Student: The target is an antibiotic biosynthesis monooxygenase from Paenibacillus terrigena, possibly just one domain of it: MIVVTNTIQIRKGHGESIAERFQNPKGVHHMPGFISMELWLTQNLEECDEIKVNTTWENREAFDGWVKSDSFKQSHGDRNKAQAERSENTADGSEEGPIILGNKISMHTVLFTVDAEPVKA

The starting binder is a nanobody, numbered sequentially rather than by an antibody scheme: QVQLVESGGGSVQAGGSLRLSCAASGVTSRIKEMGWFRQAPGKQREFVAAIGVRDGVTYYADSVKGRFTITRDNAKNTMYLQMDSLKPEDTAVYYCNALVRVSKYRLRQYWGQGTQVTVSS

How does it sit?

Tutor: It centers on the target's His29 and His30. The binder's Glu33, in CDR1, hydrogen-bonds to both, while framework residues Phe37 and Phe47 rest against His30. In CDR3, Leu99 lies against the target's Pro25 and His29, and Gln109 touches His29 and hydrogen-bonds to its backbone. The binder's Asp62 sits near a like charge, the target's Asp70. All structures and binding effects here are computed, not measured.

Student: With that design as the reference, what does p.Arg106Leu do in CDR3?

Tutor: It is predicted to bind far worse, with no reliable pose. Arg106 has no steady target contact in the reference, so the contacts don't explain the loss.

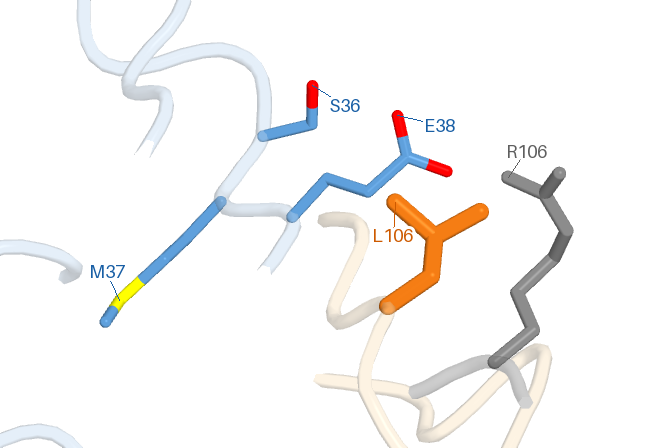
p.Arg106Leu near the target's Ser36, Met37 and Glu38, with the old side chain gray, the new one orange and target residues blue. These views use one predicted model apiece and draw its polar contacts as dashes; the description keeps to bonds found in a majority of the models.

Student: And p.Leu99Val?

Tutor: It comes out behind in the prediction, and its placement is uncertain. Valine is also hydrophobic but shorter, so it may not reach the target's Pro25 and His29 as leucine does.

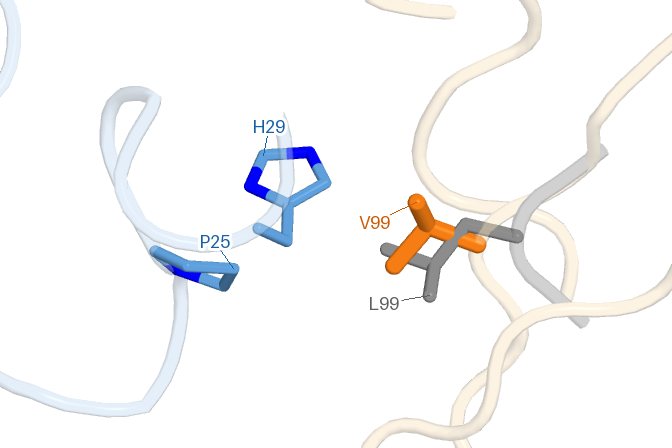
p.Leu99Val beside the target's Pro25 and His29.

Student: What about p.Arg101Trp, also in CDR3?

Tutor: The calculation disfavors it and finds no convincing pose. Arg101 only grazes the target's Gln23 and Asn24, but that polar spot may suit a flexible hydrogen-bond donor better than a bulky ring.

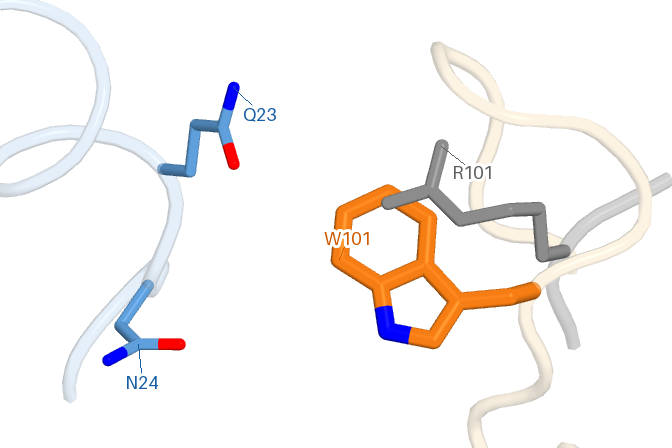
p.Arg101Trp beside the target's Gln23 and Asn24.

Student: How does p.Glu33Ser fare?

Tutor: It is predicted to be strongly deleterious, leaving no dependable pose. Glutamate hydrogen-bonds to the target's His29 and His30, and serine, short and uncharged, probably cannot bridge them.

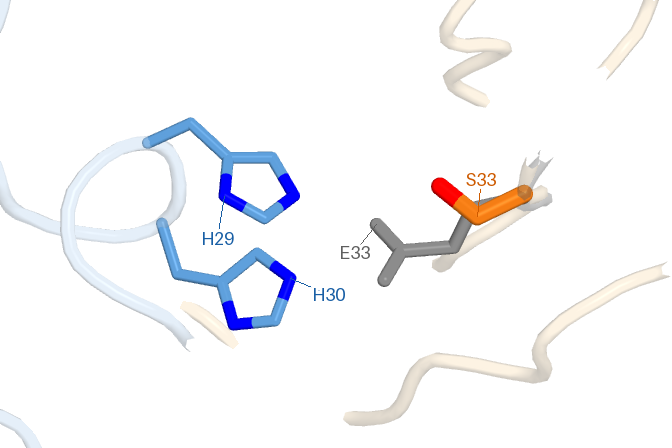
p.Glu33Ser, laid onto the reference pose, with the target's His29 and His30.

Student: And p.Leu107Ala in CDR3?

Tutor: It is predicted to be about neutral, so the reference stays. Leucine only brushes the target's Gln23, Asn24 and Pro25, so little seems lost when alanine makes no steady contact. Elsewhere, the binder's Tyr59 picks up the target's Lys26 and Gln74.

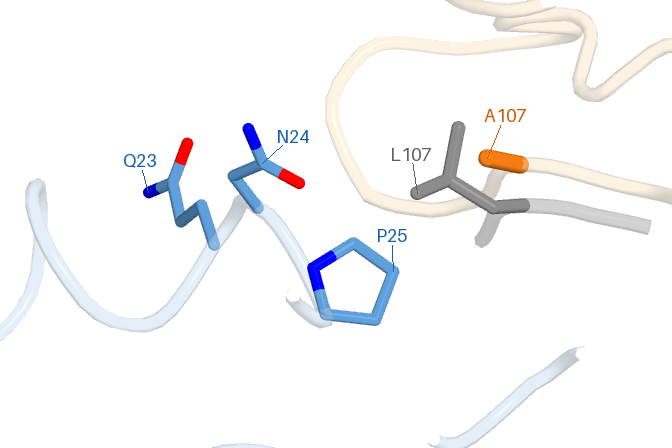
p.Leu107Ala near the target's Gln23, Asn24 and Pro25.

Student: What does p.Lys32Ile do in CDR1?

Tutor: It is predicted to bind better and becomes the reference. Lysine has no steady partner, whereas isoleucine rests against the target's Asn24. The binder's Arg101 now hydrogen-bonds to Asn24 and the Gln23 backbone, and its Leu107 settles against Pro25. The compact hydrophobic side chain may help seat the neighboring CDR3.

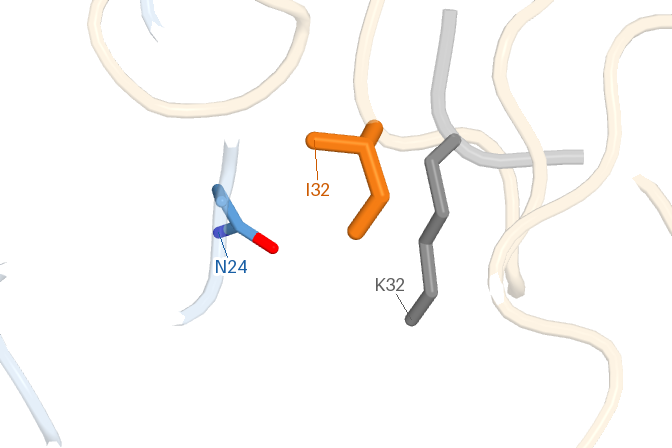
p.Lys32Ile beside the target's Asn24.

Student: How about p.Gln109Trp?

Tutor: It comes out roughly level in the prediction and is not kept. Glutamine now only skims the target's His29, while tryptophan lies against both histidines. The binder's Ala50 gains His30 and its Tyr59 gains Gly27, but Phe37 loses His30 and Leu99 loses His29. The ring seems to trade one set of contacts for another.

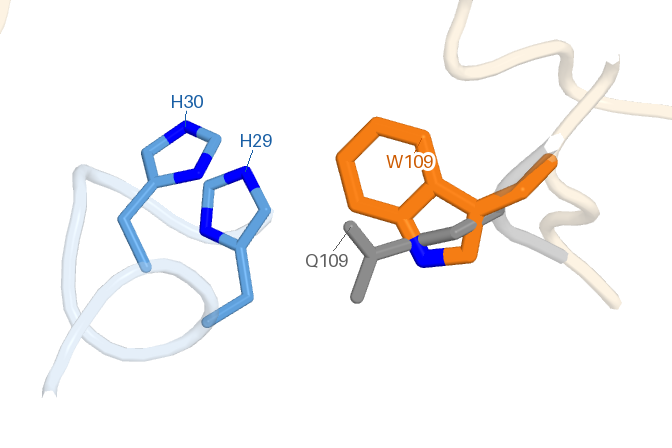
p.Gln109Trp beside the target's His29 and His30.

Student: And p.Arg106Ser?

Tutor: The calculation strongly disfavors it and cannot place it with confidence. Arg106 still has no steady partner, so this too is unexplained, though a small polar replacement fails just as a hydrophobic one does.

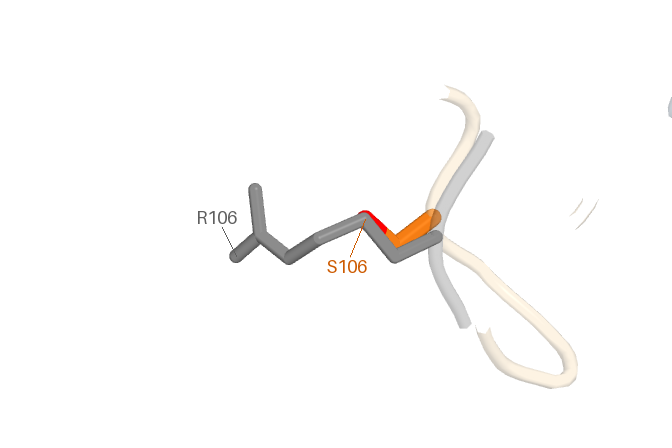
p.Arg106Ser, laid onto the reference pose, with no target residue close enough to draw.

Student: What about p.Ile32Phe/p.Arg101Tyr/p.Leu107Phe together?

Tutor: That variant is predicted to bind far worse, with no trustworthy pose. It replaces the binder residues that meet the target's Gln23, Asn24 and Pro25. The aromatic rings may crowd that stretch, and arginine's hydrogen bonds may be missed, but no single mutation can be blamed.

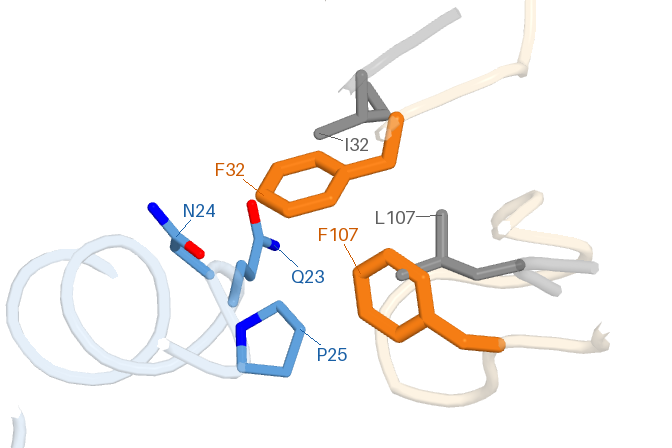
p.Ile32Phe and p.Leu107Phe near the target's Gln23, Asn24 and Pro25.

Student: How does p.Glu33His do?

Tutor: It falls far behind in the prediction, without a settled pose. Histidine can hydrogen-bond, but it lacks the negative charge and the shape that probably let glutamate engage both target histidines.

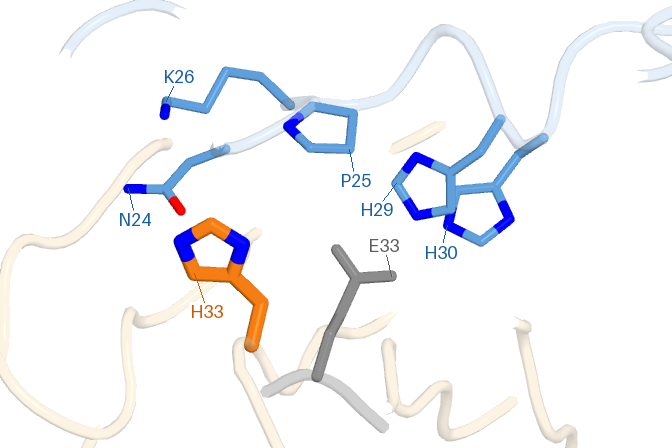
p.Glu33His among the target's Asn24, Pro25, Lys26, His29 and His30.

Student: And p.Leu99Asp?

Tutor: It is predicted to be strongly deleterious, and no clear pose emerges. Aspartate puts a charge where leucine covers the target's Pro25 and His29. Taken with valine, this suggests the position needs both length and nonpolar surface.

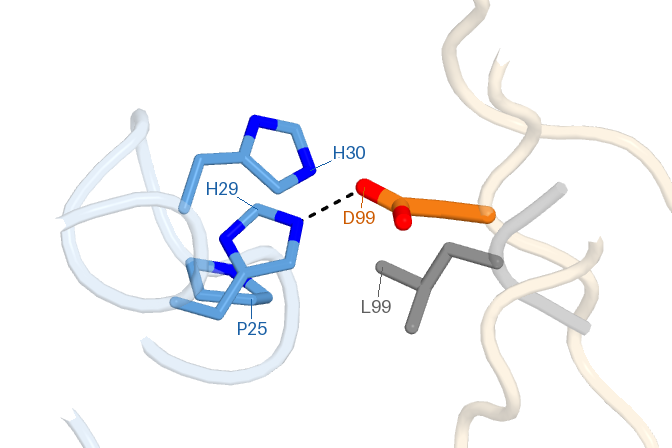
p.Leu99Asp near the target's Pro25, His29 and His30.

Student: What does p.Leu107Ile/p.Arg108Glu/p.Gln109Met do?

Tutor: It is favored by the calculation and becomes the reference. The pose shifts, and CDR3 runs along a target strand. Ile107 keeps leucine's contact with Pro25, adds Phe34 and Met37, and forms a backbone hydrogen bond with Met37. Glu108 touches Ser36, where arginine had no steady partner. Met109 lies more fully against His29 than glutamine did, and its backbone bonds to that of Ile35.

Elsewhere, the binder's Ala50 gains His30 and its Tyr105 gains Ala19 and Gln23. Ile32 leaves the target's Asn24, and the binder's Asp62 is no longer near Asp70. Strand pairing plausibly drives the gain, but the credit belongs to the mutations as a set.

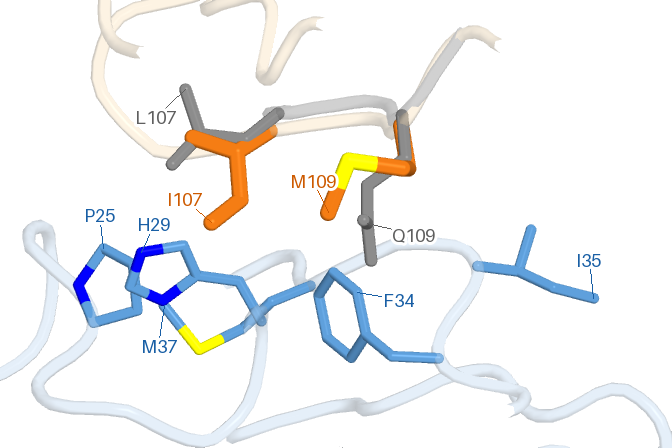
p.Leu107Ile and p.Gln109Met, with the old binder laid onto the new pose, beside the target's Pro25, His29, Phe34, Ile35 and Met37.

Student: How about p.Tyr105Val in CDR3?

Tutor: It is predicted to bind far worse, with no credible pose. Tyrosine covers the target's Ala19, Gln23 and Leu39, and pairs backbone to backbone with Leu39. Valine could in principle keep that bond, so the loss probably reflects the missing ring.

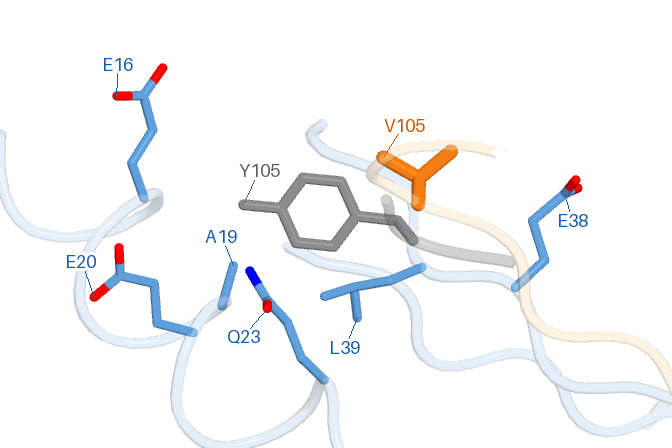
p.Tyr105Val near the target's Glu16, Ala19, Glu20, Gln23, Glu38 and Leu39.

Student: And p.Glu33Lys?

Tutor: The calculation strongly disfavors it, and the pose is unresolved. Lysine reverses the charge facing the target's His29 and His30 and cannot accept their hydrogen bonds. With serine and histidine also failing, the carboxylate appears to be what matters.

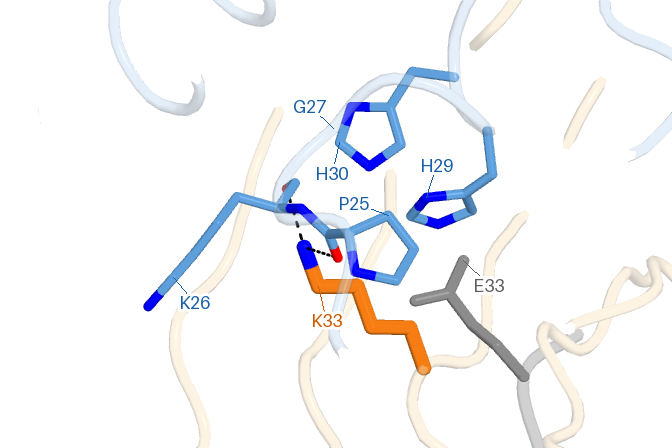
p.Glu33Lys among the target's Pro25, Lys26, Gly27, His29 and His30.

Student: What about p.Tyr59Ser/p.Lys104Leu/p.Arg106Asn?

Tutor: It comes out far behind in the prediction, with no firm placement. In the reference, Tyr59 of CDR2 leans on the target's His30, Lys104 grazes Glu20 and Gln23, and Arg106 now forms a salt bridge with Glu38. Losing the ring or the salt bridge could hurt, but the effects cannot be separated.

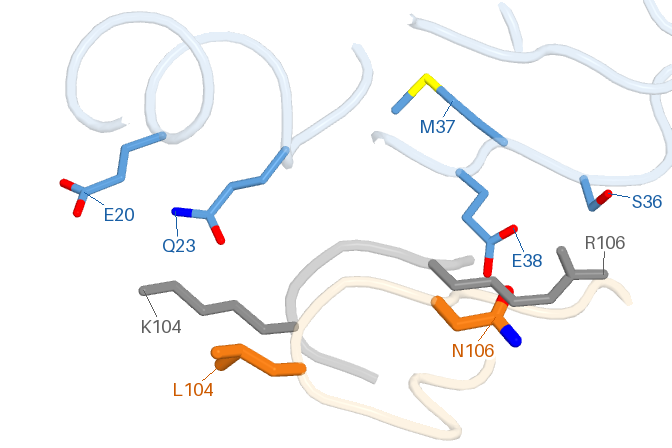
p.Lys104Leu and p.Arg106Asn, laid onto the reference pose, near the target's Glu20, Gln23, Ser36, Met37 and Glu38.

Student: How does p.Arg106Ser alone fare on this reference?

Tutor: It is predicted to bind worse. Serine makes no steady contact, so the salt bridge and packing with the target's Glu38 disappear. The pose shifts, pulling the binder's Ala50 off His30 and its Tyr105 off Ala19 and Gln23. Arginine may anchor the loop here, though the salt bridge cannot explain why it mattered in the earlier references.

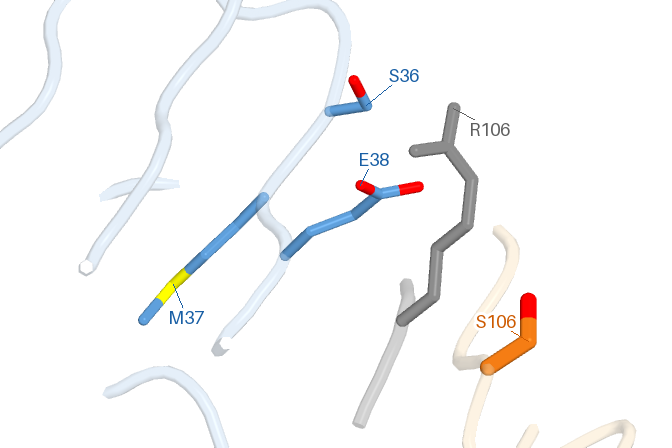
p.Arg106Ser near the target's Ser36, Met37 and Glu38.

Student: And p.Tyr105Trp?

Tutor: It comes out ahead in the prediction and is kept. Tryptophan retains tyrosine's contacts with the target's Ala19, Gln23 and Leu39, including the backbone bond, and also reaches Glu20. Alongside valine, this suggests that a broader ring covers this helix face better.

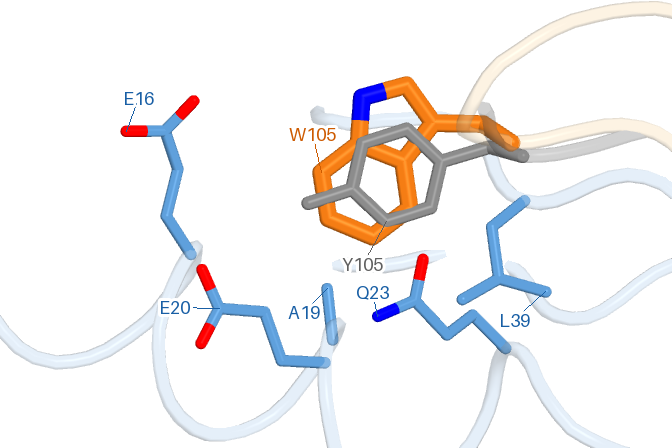
p.Tyr105Trp near the target's Glu16, Ala19, Glu20, Gln23 and Leu39.

Student: Which design is best overall?

Tutor: That one, carrying p.Lys32Ile/p.Tyr105Trp/p.Leu107Ile/p.Arg108Glu/p.Gln109Met. It is predicted to bind far better than the start, although its modelled interface is only moderately confident.

Its sequence is: QVQLVESGGGSVQAGGSLRLSCAASGVTSRIIEMGWFRQAPGKQREFVAAIGVRDGVTYYADSVKGRFTITRDNAKNTMYLQMDSLKPEDTAVYYCNALVRVSKWRIEMYWGQGTQVTVSS

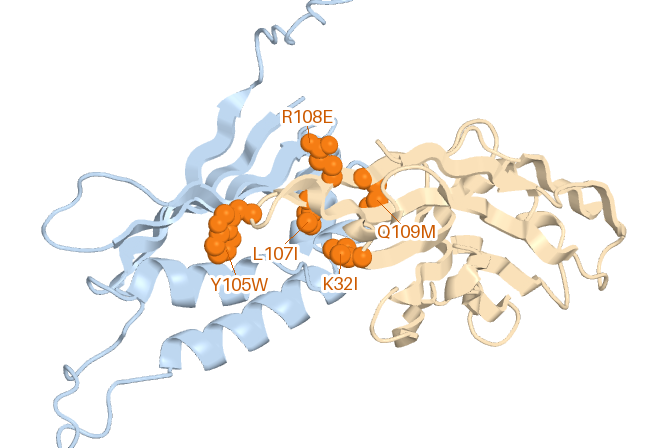
The final complex, with the target pale blue, the binder pale orange and side chains that differ from the start as orange spheres.

Student: So what does this target want from a binder?

Tutor: The predictions favor a glutamate at binder position 33 bridging the target's His29 and His30, with Phe37, Phe47, Ala50 and Tyr59 around His30 and a leucine at 99 over Pro25 and His29. They also favor a CDR3 whose backbone pairs with the target's Ile35, Met37 and Leu39. That loop wants a large aromatic at 105 and arginines at 101 and 106, facing Gln23 and Asn24 and facing Glu38, respectively. Hydrophobic Ile107 and Met109 are favored as a set with Glu108. Isoleucine at 32 helps in the earlier pose, though its own contact is later lost.

The calculations argue against replacing Glu33 or Arg106, shortening or charging position 99, shrinking 105, or crowding the target's Gln23 to Pro25 stretch with aromatic rings.